Nanobody design against a clostridial YokE-like PH domain

A lone phenylalanine stands out on a lysine-rich, mostly strand-built face of the target, a YokE-like PH domain-containing protein from Clostridia. The binder was a 125-residue nanobody. All structures and outcomes below are model predictions, plausible but untested by experiment.

Target sequence: MAIKIYTENFPEKIMEKLFSNHVISQKDDILAVYVNTFLGHINDACIITPEKIIQWINKRNAVERKVLSFKKIKDITYEEKGLYGYINYHLSTKKTFVIKLNRQDGEKFYNLSRETWEKSEE

Starting nanobody: EVQLVESGGGLVQPGGSLRLSCAASGFTISDYTIAWFRQAPGKEREGVSGINTEIETIYYADSVKGRFTISSDNAKNTVYLQMNSLRPEDTAVYYCARKSEDDDSDDLFGGFDYWGKGTLVTVSS

Predicted starting complex, target first:
Amino acid sequence: MAIKIYTENFPEKIMEKLFSNHVISQKDDILAVYVNTFLGHINDACIITPEKIIQWINKRNAVERKVLSFKKIKDITYEEKGLYGYINYHLSTKKTFVIKLNRQDGEKFYNLSRETWEKSEE
Amino acid sequence: EVQLVESGGGLVQPGGSLRLSCAASGFTISDYTIAWFRQAPGKEREGVSGINTEIETIYYADSVKGRFTISSDNAKNTVYLQMNSLRPEDTAVYYCARKSEDDDSDDLFGGFDYWGKGTLVTVSS
Repeated sequence: MAIKIYTENFPEKIMEKLFSNHVISQKDDILAVYVNTFLGHINDACIITPEKIIQWINKRNAVERKVLSFKKIKDITYEEKGLYGYINYHLSTKKTFVIKLNRQDGEKFYNLSRETWEKSEE
Repeated sequence: EVQLVESGGGLVQPGGSLRLSCAASGFTISDYTIAWFRQAPGKEREGVSGINTEIETIYYADSVKGRFTISSDNAKNTVYLQMNSLRPEDTAVYYCARKSEDDDSDDLFGGFDYWGKGTLVTVSS
């Protein structure tokens, strides 16, 4: 398995895979990409844009795509448990949207998410 | 009373399209995950697609990815399944269902507590 976070110089092959799996479109302005690949396939990905977070997961027999607009976010918090980092997106409706990442990558992605969210509120 | 009523099924040729509707009453669809399932003769019921509009979550079974599109119209309290590029193996009774409020598992197609009676889709020349 190969796990990478990109903030610039996005590899063409990775971007092609994100497009072909319908994770992103030509309309999306990509600020950061977390991608987890195995044998040339994307297992999961998280994308930061100026307006939203996109999570895509290849589950057994299904694919799931989640989109969270920064406009719906009241606060973003982060915690680590076991092998995972958990980014908690607290919504104005009092519900919490949670992204679970590998522990070693979680804090980096949390910092990118929070920085982008704070900038979107300016 | 919670009710889910499917409509839009029928006979269509391979390669054709159909749009199914799931009209909900007794609850607000935007508060729940709503999903489509199907059951072909002699086979187990399988998940097709689901939607939760609160967090803009949409998912598809691998067998329908790229061909089927789930959507909702919250004002009409209705969920839709647009089925394109239909194949004979898509022949089944299609059901819509509502996910239980108490289900917090990661099973995309588990934990559904209210079901419609279904609408028949037949793909045949």

Residues are numbered sequentially along each chain, not by an antibody scheme. Each design was compared with its parent, the best sequence up to that point.

Design 1. E56V+F109G changed the binder's CDR2 and CDR3. The starting nanobody had no reliable placement on the target, so neither Glu56 nor Phe109 had known partners. For this variant, predicted affinity declined. It too lacked a dependable pose, and the effects of losing a charge and a ring could not be separated.

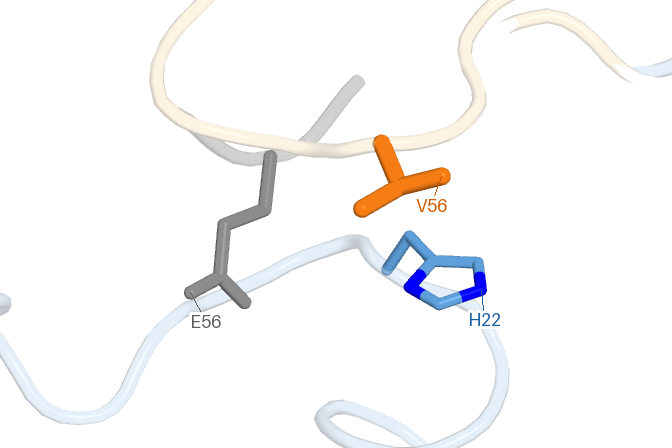
E56V near target His22, with the old side chain gray, the new one orange and target residues blue. The close-ups each come from a single predicted structure, whose polar contacts are dashed; the description keeps to bonds found in a majority of the models.

Design 2. E56A+F109L gave the same two unplaced residues a methyl group and a branched aliphatic chain. With both present, the binder's modelled hold loosened. No trustworthy contacts emerged to explain why.

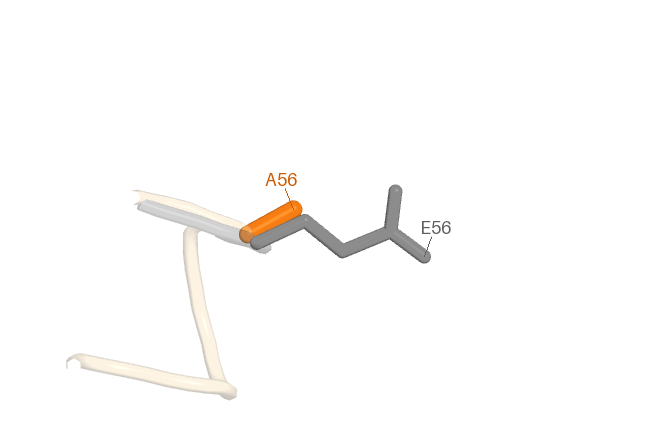
E56A, with no target residue close enough to draw.

Design 3. I55V+D106N shortened Ile55 in CDR2 and neutralized Asp106 in CDR3, neither of which had an assignable contact. The pair weakened predicted binding. Placement stayed uncertain, though a smaller hydrophobic group or one less negative charge might suit a basic face poorly.

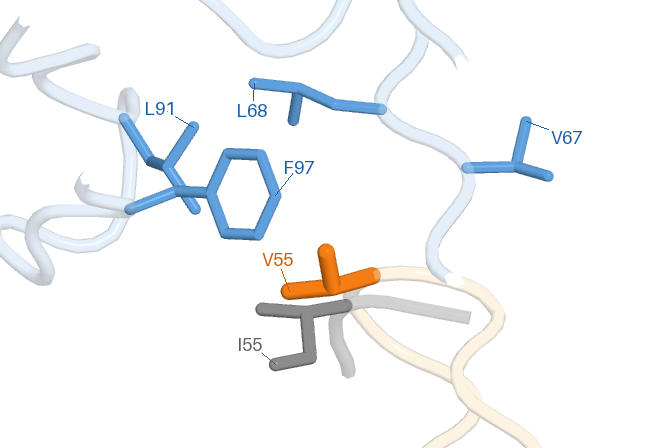
I55V with target Val67, Leu68, Leu91 and Phe97.

Design 4. E54W+I55Y put aromatic rings at two adjacent CDR2 positions with no established partners. In this variant, the computed hold on the target was weaker. The added bulk produced no convincing interface.

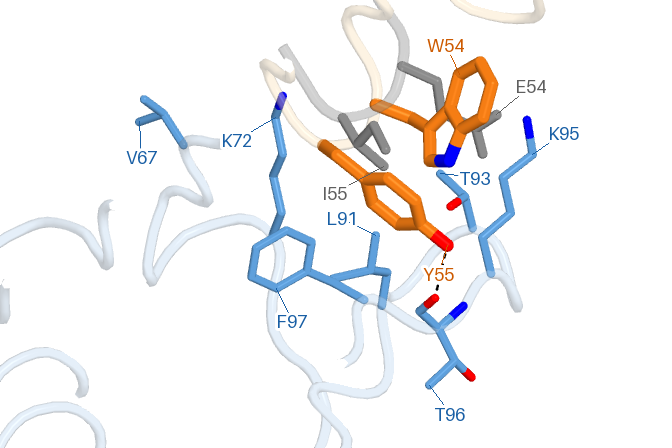
E54W+I55Y with target residues including Val67, Lys72, Leu91, Lys95 and Phe97.

Design 5. L108K placed a positive charge in CDR3, where the contacts of Leu108 were unknown. Compared with the parent, the binder showed a predicted loss of affinity. Repulsion from the target's lysines was conceivable, but no reliable pose supported it.

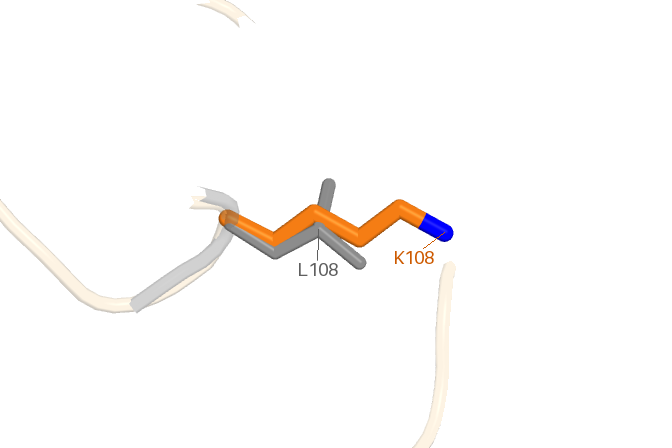
L108K, with no target residue within drawing range.

Design 6. L108P exchanged the same leucine for proline, which restricts the backbone. Predicted affinity fell, and the binding geometry remained unresolved.

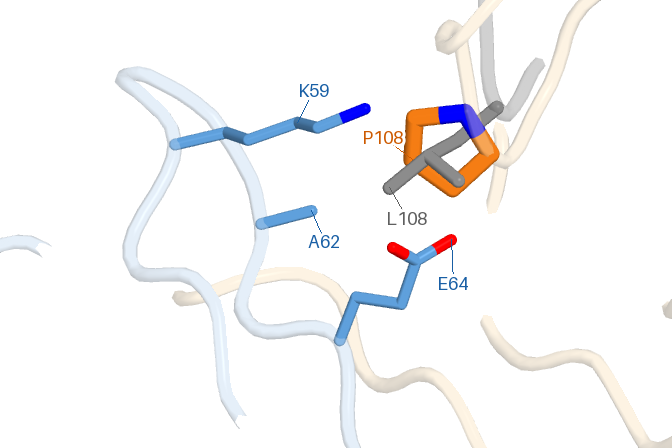
L108P with target Lys59, Ala62 and Glu64.

Design 7. L108D tried a negative charge in place of that leucine. With aspartate present, the hold was expected to loosen, and again no contacts could be assigned. Since both charges and proline had fared worse, the hydrophobic side chain of leucine was probably useful.

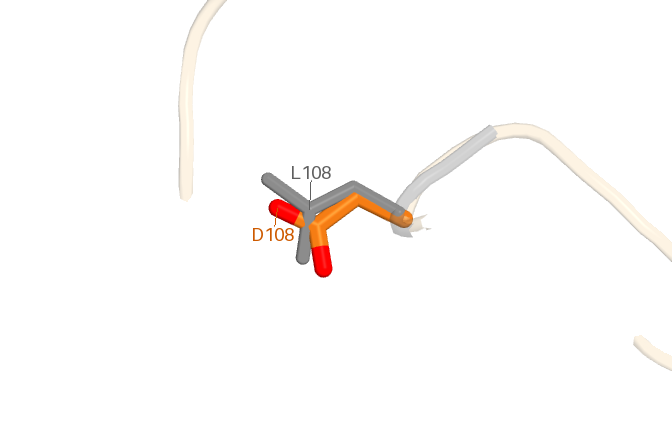
L108D, with no target residue near enough to show.

Design 8. E54I+I55W+D106Y removed two acids and enlarged Ile55, all at positions still without defined partners. The combination weakened modelled binding. Extra hydrophobic surface did not settle the nanobody onto the target.

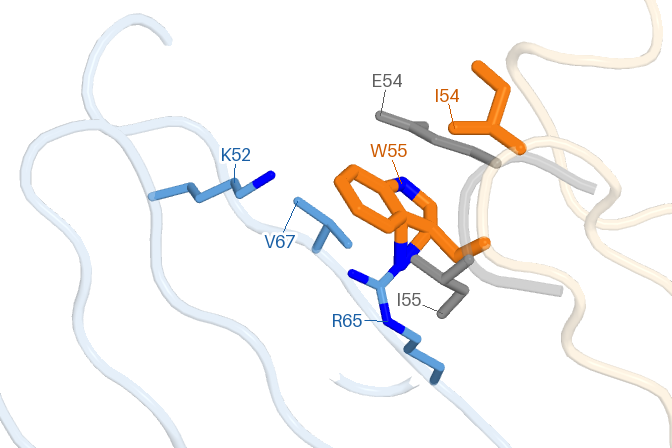
E54I and I55W with target Lys52, Arg65 and Val67.

Design 9. T53V+D106E+F109L removed a CDR2 hydroxyl, lengthened a CDR3 acid and replaced a CDR3 ring, none with known contacts. The predicted hold was weaker, with no firm pose to suggest a cause. The starting sequence remained the parent.

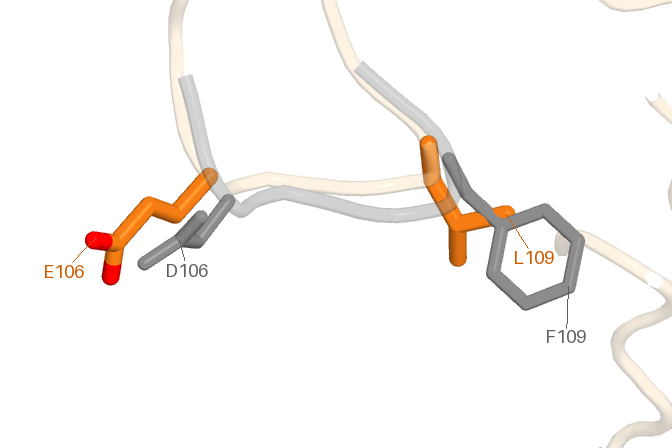
D106E and F109L, with no target residue close enough to draw.

Design 10. E54D+E56V shortened one unplaced CDR2 glutamate and made the other hydrophobic. Relative to the parent, the binder showed a predicted gain in affinity, and both substitutions were carried forward. A defined pose appeared. Binder Asp54 formed a salt bridge with target Lys95 and a hydrogen bond from its backbone to Lys72. Binder Val56 paired backbone to backbone with target Val67 and packed against it. Valine favors strand geometry and may have helped CDR2 line up along the target's strand. However, E56V had also been in design 1, so the gain could not be credited to it alone.

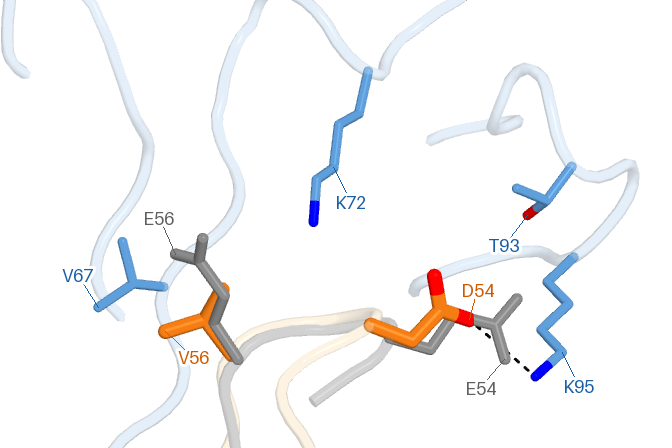
E54D+E56V with target Val67, Lys72, Thr93 and Lys95.

Design 11. D54E+L108P altered the binder's Asp54, which engaged Lys72 and Lys95, and its Leu108, which rested against target Lys59 and Glu64. Predicted affinity declined sharply, and the pose was no longer reliable. Proline had already been unfavorable at 108, and the longer glutamate may have fitted the lysines less well, but their shares of the loss were unknown.

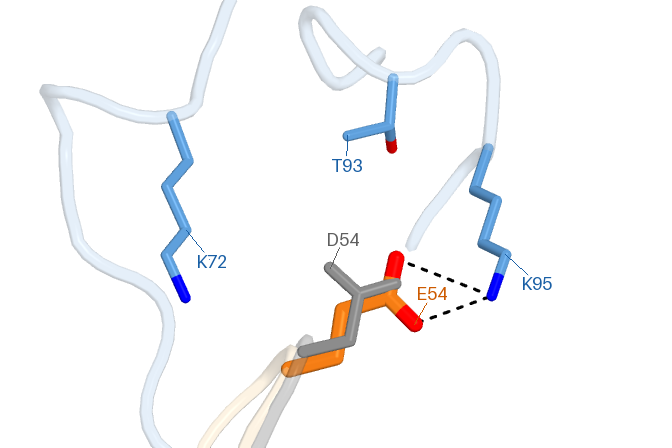
D54E with target Lys72, Thr93 and Lys95.

Design 12. I58T changed a CDR2 isoleucine whose backbone hydrogen-bonded to that of target Arg65. With threonine present, the modelled hold tightened, and this design became the parent. Thr58 kept the same bond, so the contacts did not explain the gain. Threonine retains the branching that suits a strand, and its smaller, polar side chain may have sat more comfortably near arginine.

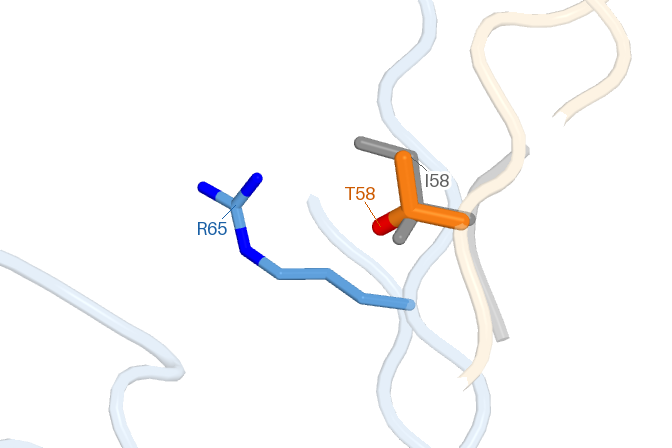
I58T with target Arg65.

Design 13. T57V+F109Y replaced CDR2 Thr57, which lay against target Glu64 and Lys66, and CDR3 Phe109, which had no consistent target contact. The pair greatly weakened predicted binding and left no credible pose. Valine matches threonine in shape but lacks its hydroxyl, a possible drawback beside two charged residues. The tyrosine could equally have disturbed CDR3.

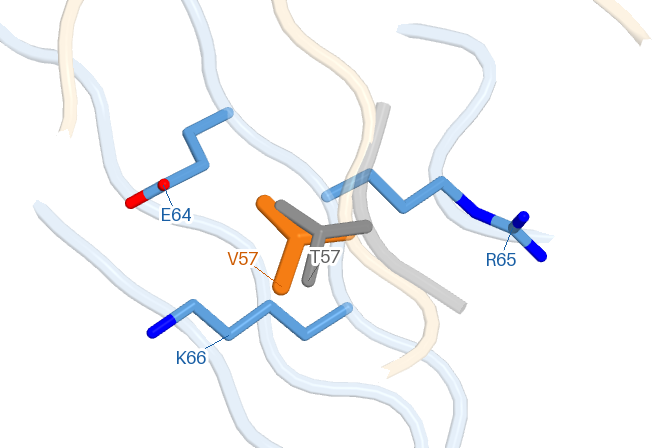
T57V with target Glu64, Arg65 and Lys66.

Design 14. D54Y+T57K+Y59N changed three CDR2 residues: Asp54 at target Lys72 and Lys95, Thr57 at Glu64 and Lys66, and Tyr59, which packed against Glu64. The computed hold was far weaker, and placement became uncertain. Losing the salt bridge, bringing a lysine next to Lys66 and removing the ring at 59 could each have contributed.

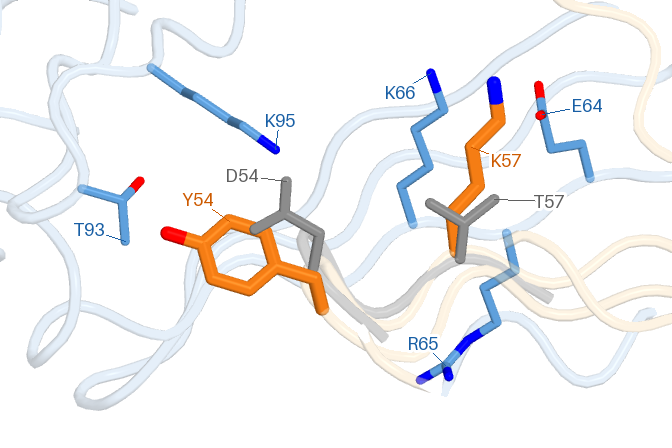
D54Y and T57K with target Glu64, Arg65, Lys66, Thr93 and Lys95.

Design 15. V56L+Y59F+D106G changed binder Val56, backbone-paired with target Val67; Tyr59, lying against Glu64; and Asp106, salt-bridged to target Lys59. Compared with the parent, the binder showed a predicted gain in affinity, and all three were kept. Leu56 preserved the backbone bond and packed against Val67, while Phe59 stayed on Glu64. Gly106 only grazed Lys59, but binder Leu108 picked up a contact with Glu64 that this parent had lacked. Better hydrophobic packing or a more flexible CDR3 may have outweighed the lost salt bridge, though no substitution was tested alone.

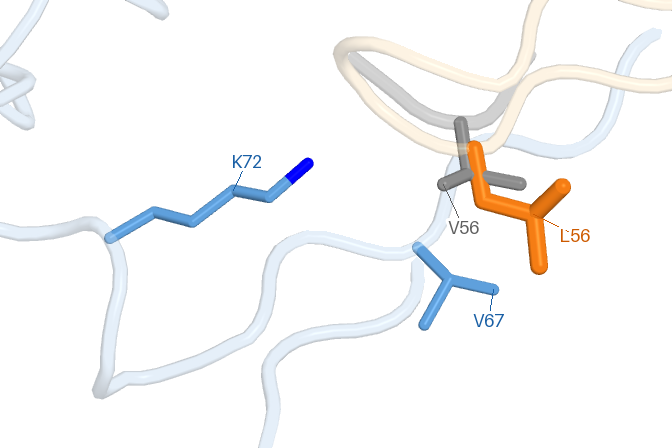
V56L with target Val67 and Lys72.

Design 15 was the best overall. It carried E54D+E56L+I58T+Y59F+D106G relative to the start and was predicted to bind far better, with moderate confidence in its interface.

Final nanobody: EVQLVESGGGLVQPGGSLRLSCAASGFTISDYTIAWFRQAPGKEREGVSGINTDILTTFYADSVKGRFTISSDNAKNTVYLQMNSLRPEDTAVYYCARKSEDDDSGDLFGGFDYWGKGTLVTVSS

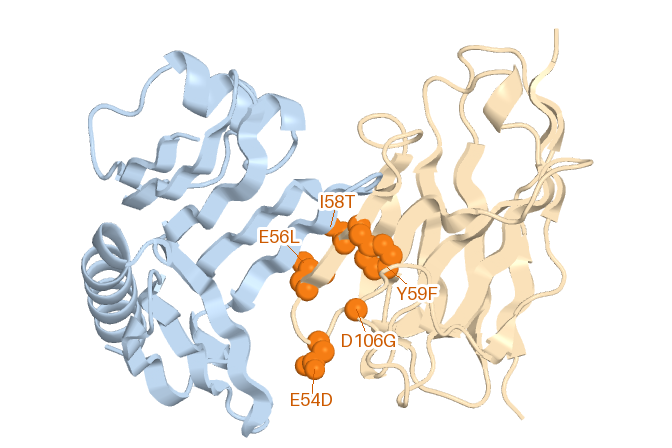
The final complex, with the target pale blue, the binder pale orange and side chains that differ from the start as orange spheres.

The predictions favored a binder that ran alongside the target's Val63 to Val67 strand. The backbones of binder Leu56, Thr58 and framework Tyr60 paired with target Val67, Arg65 and Val63, respectively. Framework Asp62 extended the hydrogen bonding to target Asn61 and Ala62, and framework Lys65 packed on Val63.

Among the binder's side chains, the models favored a short acid at 54 for Lys95, isoleucine at 55 against Leu91 and Phe97, and an aliphatic group at 56 against Val67. They also favored threonines at 57 and 58, an aromatic ring at 59 over Glu64, and leucine at 108 against Lys59 and Glu64. The salt bridge from 106 appeared dispensable. The clearest things to avoid were charge or proline at 108. Bulky residues at 54 and 55 and replacements of Thr57 or Phe109 also appeared only in designs predicted to be weaker, though always alongside other substitutions.